# Changes to a minibinder against an IS110 family transposase

The target was an IS110 family transposase from Sulfobacillus thermosulfidooxidans.

Target sequence: MDSVLYVGIDTSLGAHVVCAMAADGHVVARTTVPNDQAGAEQFVAWLHPHAAPYARLAIGVEATSVYHVPLMEWLTQTPDLQRWQPTWYVLNPKVVQKFRETYVDRGKTDRADAALIADVMRFGRVTPWTRRIRAMRRCRS

Starting binder sequence: DDDEWYDAQELAYDAARELIEKNGTNDVEEALEYVAELFDGDSEDLIEEVKIAVVTQFRFMKGPDQ

Here is the predicted structure of the unmutated complex.
């Protein structure tokens, strides 16, 4: 049985708000980490025990600006999540906004952009992120 | 439309990384001034995205308020 933990990340300049969600929509855990390398390490350390019961990870952000880019580059290069073979998503804000509008009930949307991002991935109508990363390889480290 | 959106973010990110590599992590104000020169004549939206990318990269590498 392919159990997947869906991890939605609401990125901003200063911090990332995180929601880990099971396939049935139940929120497993939440955290907030700073938008820096120490915050990325905190995120991975926090995620490990919550991901342990699951076979796979689906991890995604909404690309409202470029705030997610350093985090996603760091996360995709770390070996620490490889055992879950993560699928990565950088969601188009227009898709997320359309999904938000289907949650017309104001009470369901007021705490949970990270949860909304996880929900978008959970419904399975999105394409995994792999494109455009090659254009950035010219700035090798 | 979606491809245009990714292209602008990709350009902003590449420019920010190049500026940070050349100017170091302590010179965010210098990098932002260089953005204004380098992207003179480009759209305001692109310039703003590049500036945000520069600040985001500096913050990621240095942490809040160094």

All structures and binding outcomes described here were computed, and none was measured in the laboratory.

## R17K and F60L

Adding R17K and F60L to the binder was predicted to weaken binding. In the starting baseline, binder Arg17 on helix 1 formed a salt bridge with target Glu73, while Phe60 on helix 3 lay against target Asn35, Asp36, Gln37, Pro70, Leu71 and Trp74. Leucine may have filled that pocket less well, but the mutant could not be placed reliably, and both changes were dropped.

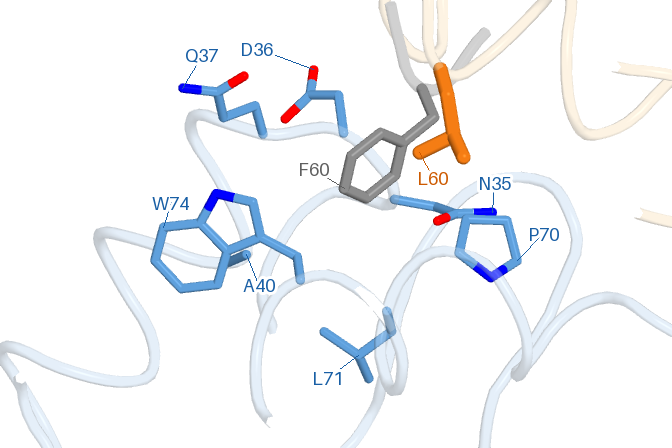
F60L beside target Asn35, Pro70 and Trp74, with the old side chain gray, the new one orange and target residues blue. Only one of the repeated predictions is pictured each time, with dashes for its possible hydrogen bonds; the text counts only contacts that most of the models share.

## D3M and R59Q

D3M with R59Q seemed neutral for predicted binding, so the baseline stood. Binder Asp3 had paired with target Arg132, and binder Arg59 had hydrogen-bonded to the backbone of target Leu13 and Gly14. With no dependable model of the mutant complex, the tolerance went unexplained.

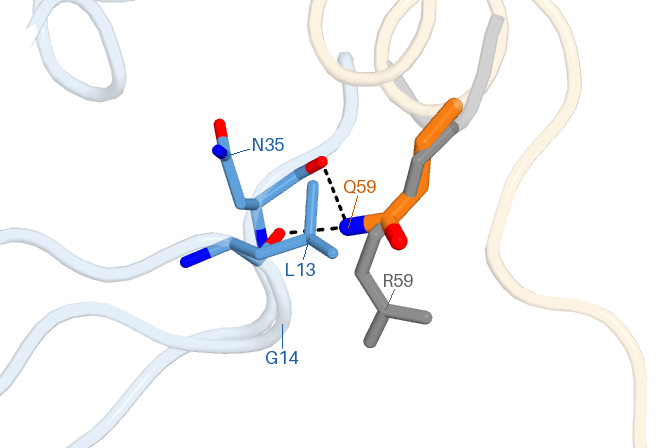
R59Q beside target Leu13, Gly14 and Asn35.

## Y6H and F60I

For the Y6H and F60I mutant, computed affinity declined, and neither change was kept. Binder Tyr6, in the N-terminal loop, had rested on target Arg132. The new binding geometry was uncertain, though branched isoleucine was plausibly a poor substitute for a flat ring at binder position 60.

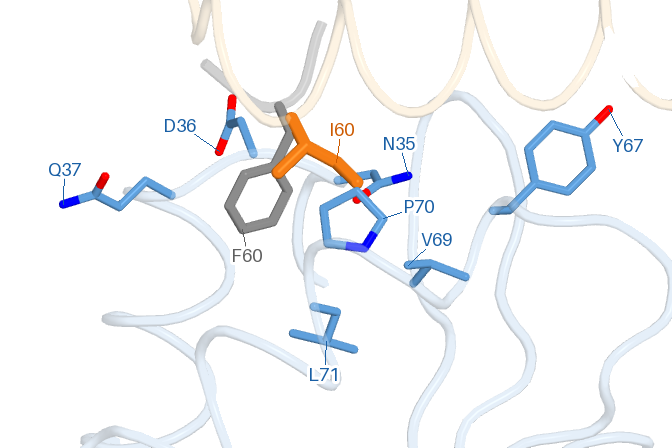
F60I, overlaid on the earlier pose, near target Asn35, Gln37, Pro70 and Leu71.

## F39L and F60W

Modelled binding of the F39L and F60W mutant showed a large gain over the baseline. Binder Trp60 kept the packing partners of phenylalanine, reached target Ala40 and hydrogen-bonded to both the backbone and side chain of target Asn35, in place of a backbone bond to Gln37. An indole offers more surface than a phenyl ring, along with an NH donor, which probably suited this hydrophobic pocket with a polar rim.

Binder Arg59 also gained a bond to the target Asn35 backbone, amid several shifts in packing. Position 39, on binder helix 2, made no lasting contact, although an indirect contribution remained possible. Both changes entered the baseline.

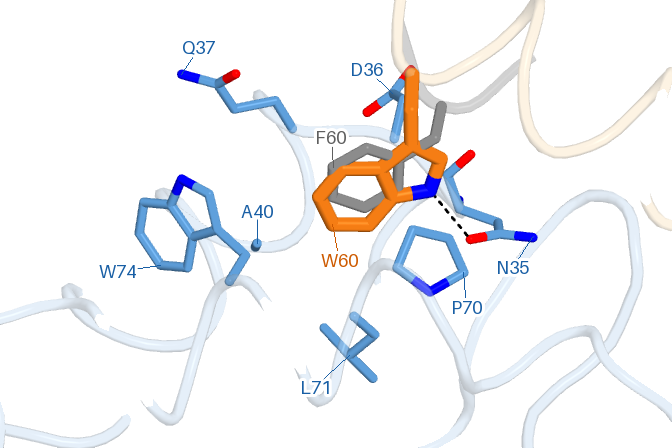
F60W among target Asn35, Gln37, Ala40, Pro70, Leu71 and Trp74.

## L11Y and W60F

L11Y and W60F in the binder greatly weakened predicted binding and were discarded. Binder Leu11 had touched target Arg134. No trustworthy arrangement emerged for the mutant, but giving up the indole and its bonds to target Asn35 was the likelier cause.

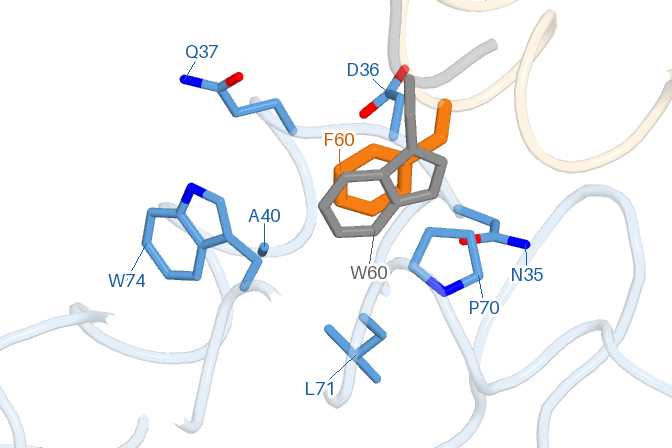
W60F among target Asn35, Ala40, Pro70 and Trp74.

## A12I and K22E

Introducing A12I and K22E was expected to make binding tighter. On binder helix 1, Ile12 reached target Val66, which alanine had not, while Leu11 lost its contact with target Arg134. Binder position 22 had no steady partner before or after. Extra hydrophobic packing was a reasonable explanation, though the changes were not separated, and both were carried forward.

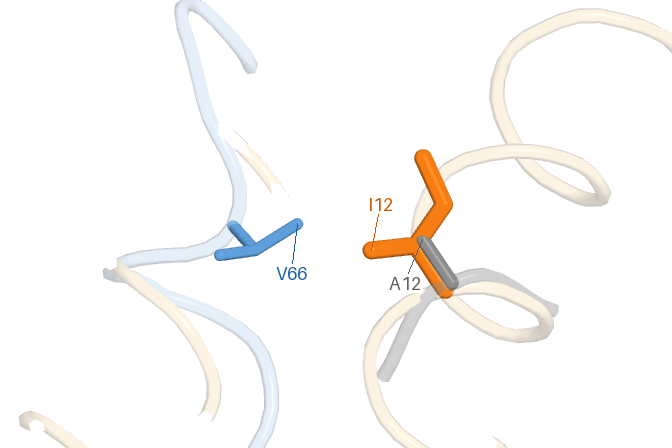
A12I beside target Val66.

## Q9A and I52L

Q9A with I52L appeared to help modelled binding. Binder Ala9 still touched target Val66 but gave up glutamine's hydrogen bonds to the backbone of Ala63 and Ser65. On helix 3, binder Leu52 kept target Tyr67 and lost Val66. Binder Asp7 gained packing on target Ala63, while binder Tyr13 left Val66. These contacts did not readily explain the gain. Both changes joined the baseline.

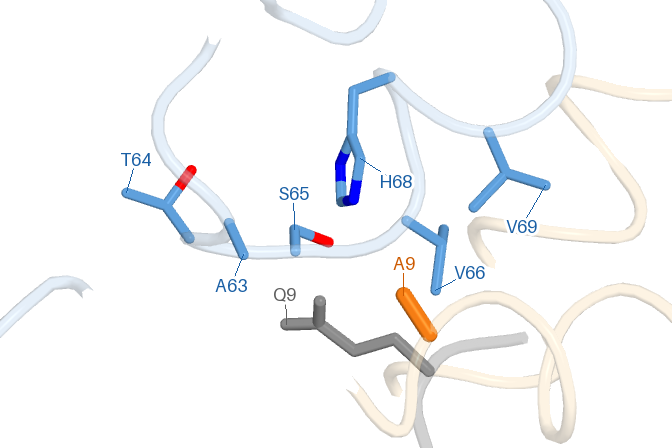
Q9A beside target Ala63, Ser65 and Val66.

## A15T and L19I

For the A15T and L19I mutant, predicted affinity held steady. Neither position on binder helix 1 engaged the target with either side chain, and the baseline was retained.

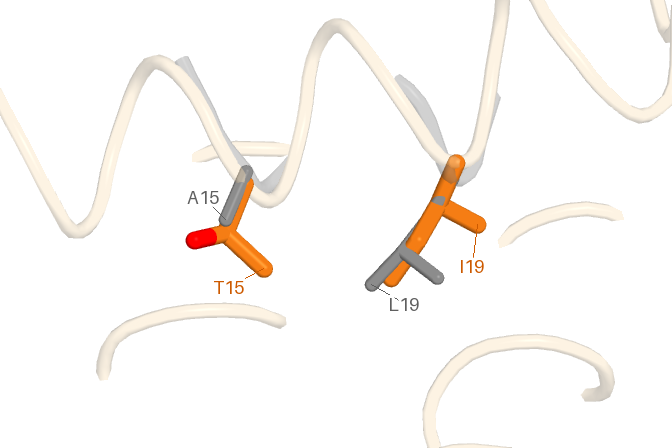
A15T and L19I, with no target residue near enough to draw.

## A15T and D65G

Computed binding of the A15T and D65G mutant was on a par with the baseline. Binder position 65, in the C-terminal loop, lacked a stable target partner before and after, as did position 15. Neither change was adopted.

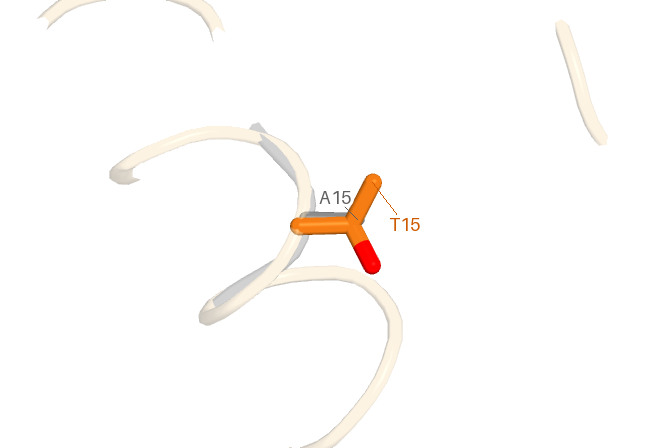
A15T, with no target residue within drawing range.

## D14H and A15T

D14H and A15T left predicted binding as it was and were not kept. Binder Asp14 had only grazed target Arg137, so little was apparently lost when histidine made no regular contact. Binder Thr15 again found no partner.

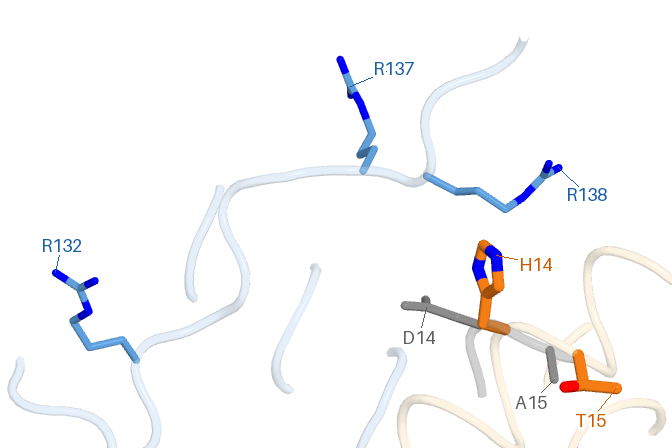
D14H and A15T with target Arg132, Arg137 and Arg138.

## D7L and Y13E

Adding D7L and Y13E was predicted to make binding much weaker. Binder Asp7 had hydrogen-bonded to target His68 and lain against Ala63 and Val90, whereas leucine met target Met136 instead. Binder Tyr13 had covered target Val69 and Pro70, and glutamate kept only Val69.

Losing the hydrogen bond, placing a charge on a nonpolar patch, or both could account for the decline. A new salt bridge from binder Asp2 to target Lys94 evidently did not compensate, and the baseline stood.

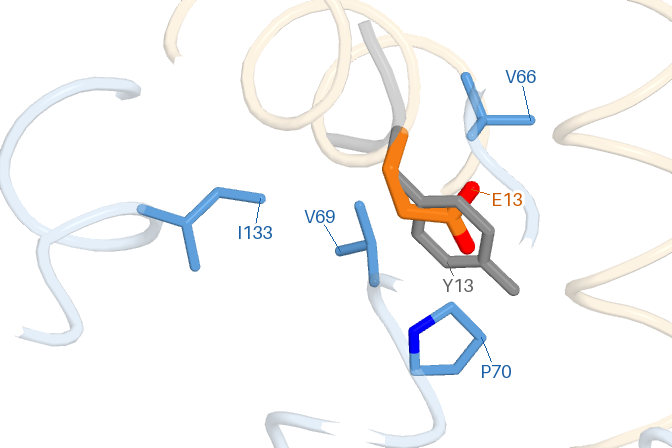
Y13E near target Val66, Val69 and Pro70.

## E10F and E49R

E10F with E49R looked neutral for modelled binding. Binder Phe10 added target His68 to the glutamate's contacts with Val69 and Trp129. On helix 3, binder Arg49 lost the hydrogen bond to target Ser65, and elsewhere binder Asp14 approached the like-charged target Glu73. Gains and losses may have cancelled, and neither change was kept.

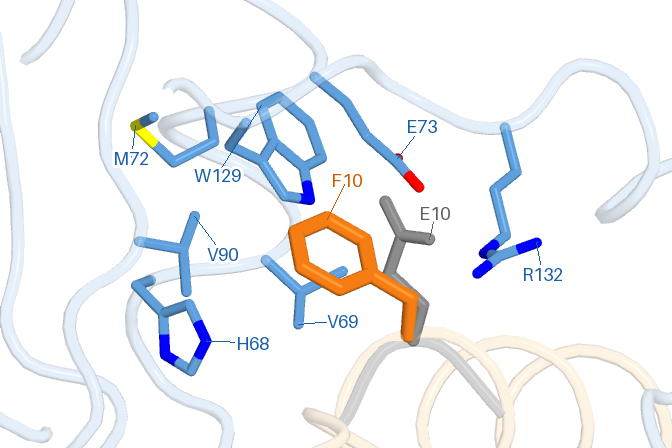
E10F near target His68, Val69 and Trp129.

## W5E and A9N

For the W5E and A9N mutant, computed affinity was about the same, and the baseline remained. Binder Trp5 had spread across target Ala63 and Val90 through Pro93, whereas glutamate merely brushed Asn92. Binder Asn9 restored hydrogen bonds to the backbone of target Ala63 and Ser65. Either these offset the lost packing, or the tryptophan mattered less than its footprint suggested.

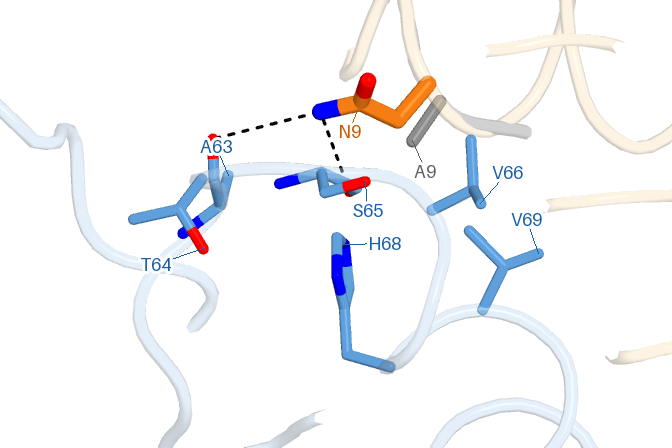
A9N beside target Ala63, Ser65, Val66 and His68.

## E10D and R17V

Predicted binding of the E10D and R17V mutant matched the baseline, which was retained. The shorter binder Asp10 scarcely reached target Val69 and Trp129, and Val17 could not form the salt bridge to target Glu73. Neither helix 1 interaction therefore seemed essential.

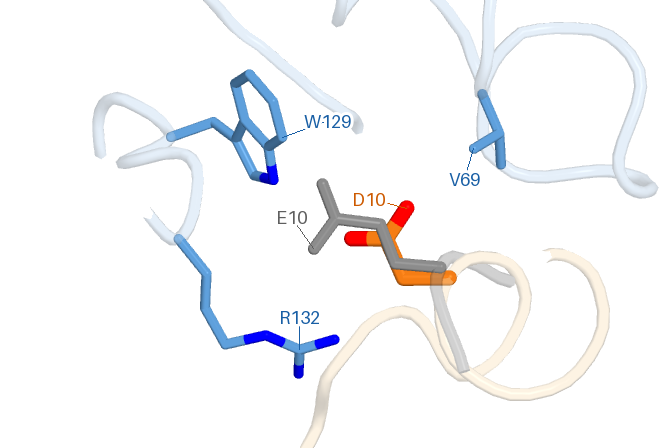
E10D near target Val69, Trp129 and Arg132.

## W5M and R59I

W5M and R59I weakened modelled binding and were set aside. Binder Met5 held no steady contact, and Ile59 leaned on target Leu13 without arginine's bonds to the backbone of Leu13, Gly14 and Asn35. The binder shifted, its Tyr6 meeting target Leu91 and Asn92 as its Asp7 left Ala63, His68 and Val90. Since replacing Trp5 had been tolerated once, the lost arginine was the stronger suspect.

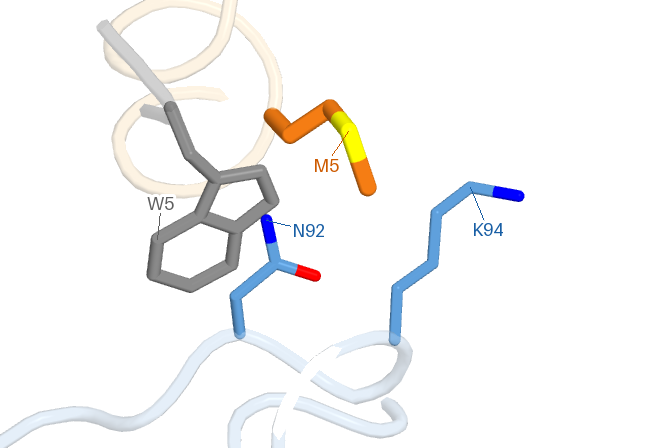
W5M near target Asn92 and Lys94, with the old binder overlaid on the new pose.

## D2E and A9K

Introducing D2E and A9K was expected to make no real difference to binding. Binder position 2 lost only a glancing contact with target Asn92. Binder Lys9 lay along target Ser65, Val66 and His68, while binder Glu49 let go of Ser65, perhaps an even exchange. The baseline was unchanged.

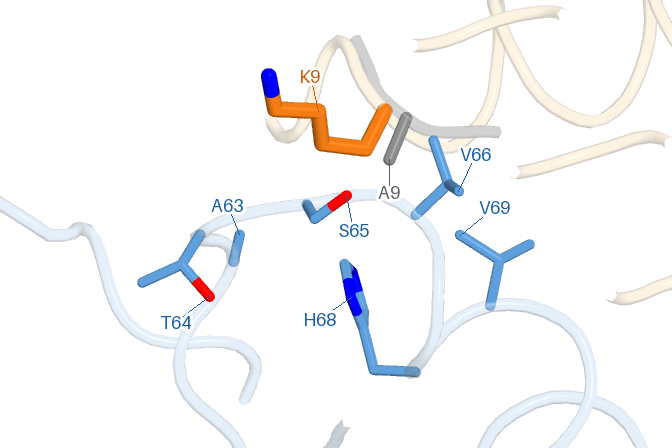
A9K beside target Ser65, Val66 and His68.

## D14E and R59L

D14E with R59L appeared to hurt predicted binding severely, and both were dropped. The mutant had no well-defined placement. Because D14E conserved the charge at a marginal contact, the likelier cause was that the side chain of binder Leu59 could not donate hydrogen bonds to the target backbone.

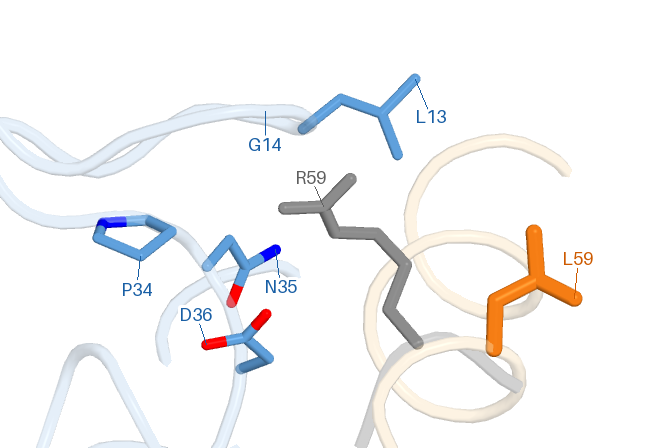
R59L, overlaid on the earlier pose, near target Leu13, Gly14 and Asn35.

## R59F and W60F

For the R59F and W60F mutant, computed affinity fell sharply, and the baseline stood. The complex could not be modelled with confidence, but the changes removed the side-chain donors of two neighbouring binder residues that had both bonded to target Asn35. Their shares of the loss could not be separated.

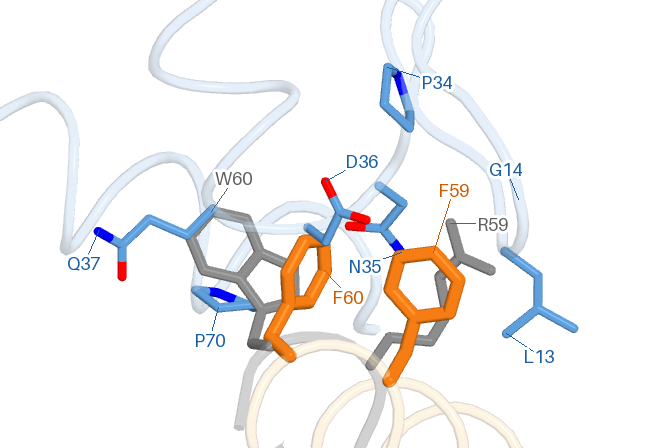
R59F and W60F, overlaid on the earlier pose, near target Leu13, Gly14, Asn35 and Pro70.

## Y6K and V55M

Modelled binding of the Y6K and V55M mutant was level with the baseline. Binder Lys6 skimmed target Val90 and Thr127, where tyrosine had no steady partner, and Met55 rested on target Leu13 as valine had. Binder Asp7 lost its contacts with target Ala63, His68 and Val90 at no evident cost, suggesting that they were dispensable. Neither change was kept.

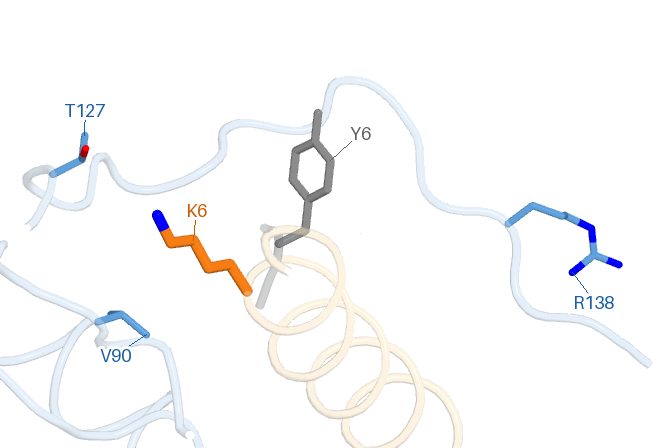
Y6K near target Val90, Thr127 and Arg138.

## The final design

The best design was the baseline reached with Q9A and I52L, which also carried F39L, F60W, A12I and K22E. It was predicted to bind far better than the starting binder, with a confidently modelled interface.

Final binder sequence: DDDEWYDAAELIYDAARELIEENGTNDVEEALEYVAELLDGDSEDLIEEVKLAVVTQFRWMKGPDQ

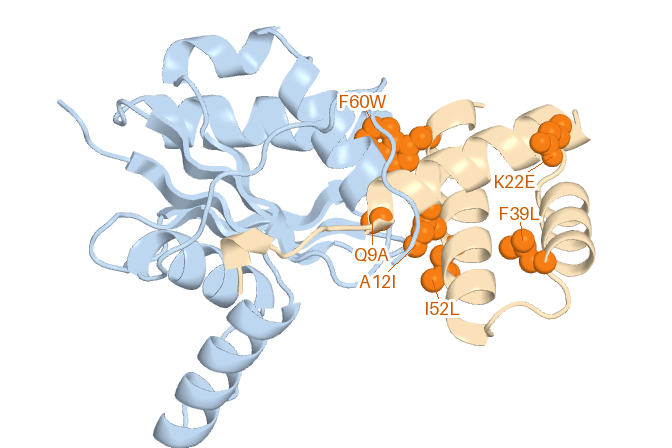
The final complex, with the target pale blue, the binder pale orange and side chains that differ from the start as orange spheres.

## What this target wants from a binder

Above all, the predictions favored tryptophan at binder position 60, packed against target Pro70, Leu71 and Trp74 and hydrogen-bonded to Asn35. Beside it they favored Arg59, a donor to the backbone of target Leu13, Gly14 and Asn35. Glutamine, also a donor, was tolerated there in the starting design.

They also favored nonpolar cover for target Val66, Tyr67, Val69 and Pro70, supplied by binder Ala9, Ile12, Tyr13, Leu52, Ala53 and Thr56, although position 9 accepted larger polar residues too. Binder positions 10, 15, 17, 19, 49, 55 and 65 appeared permissive.

Predicted binding fell in every mutant that put leucine, isoleucine or phenylalanine at binder position 59 or 60, and in the one that combined Leu7 with Glu13. Because changes always came in pairs, the role of each is an inference, but these were the substitutions to avoid.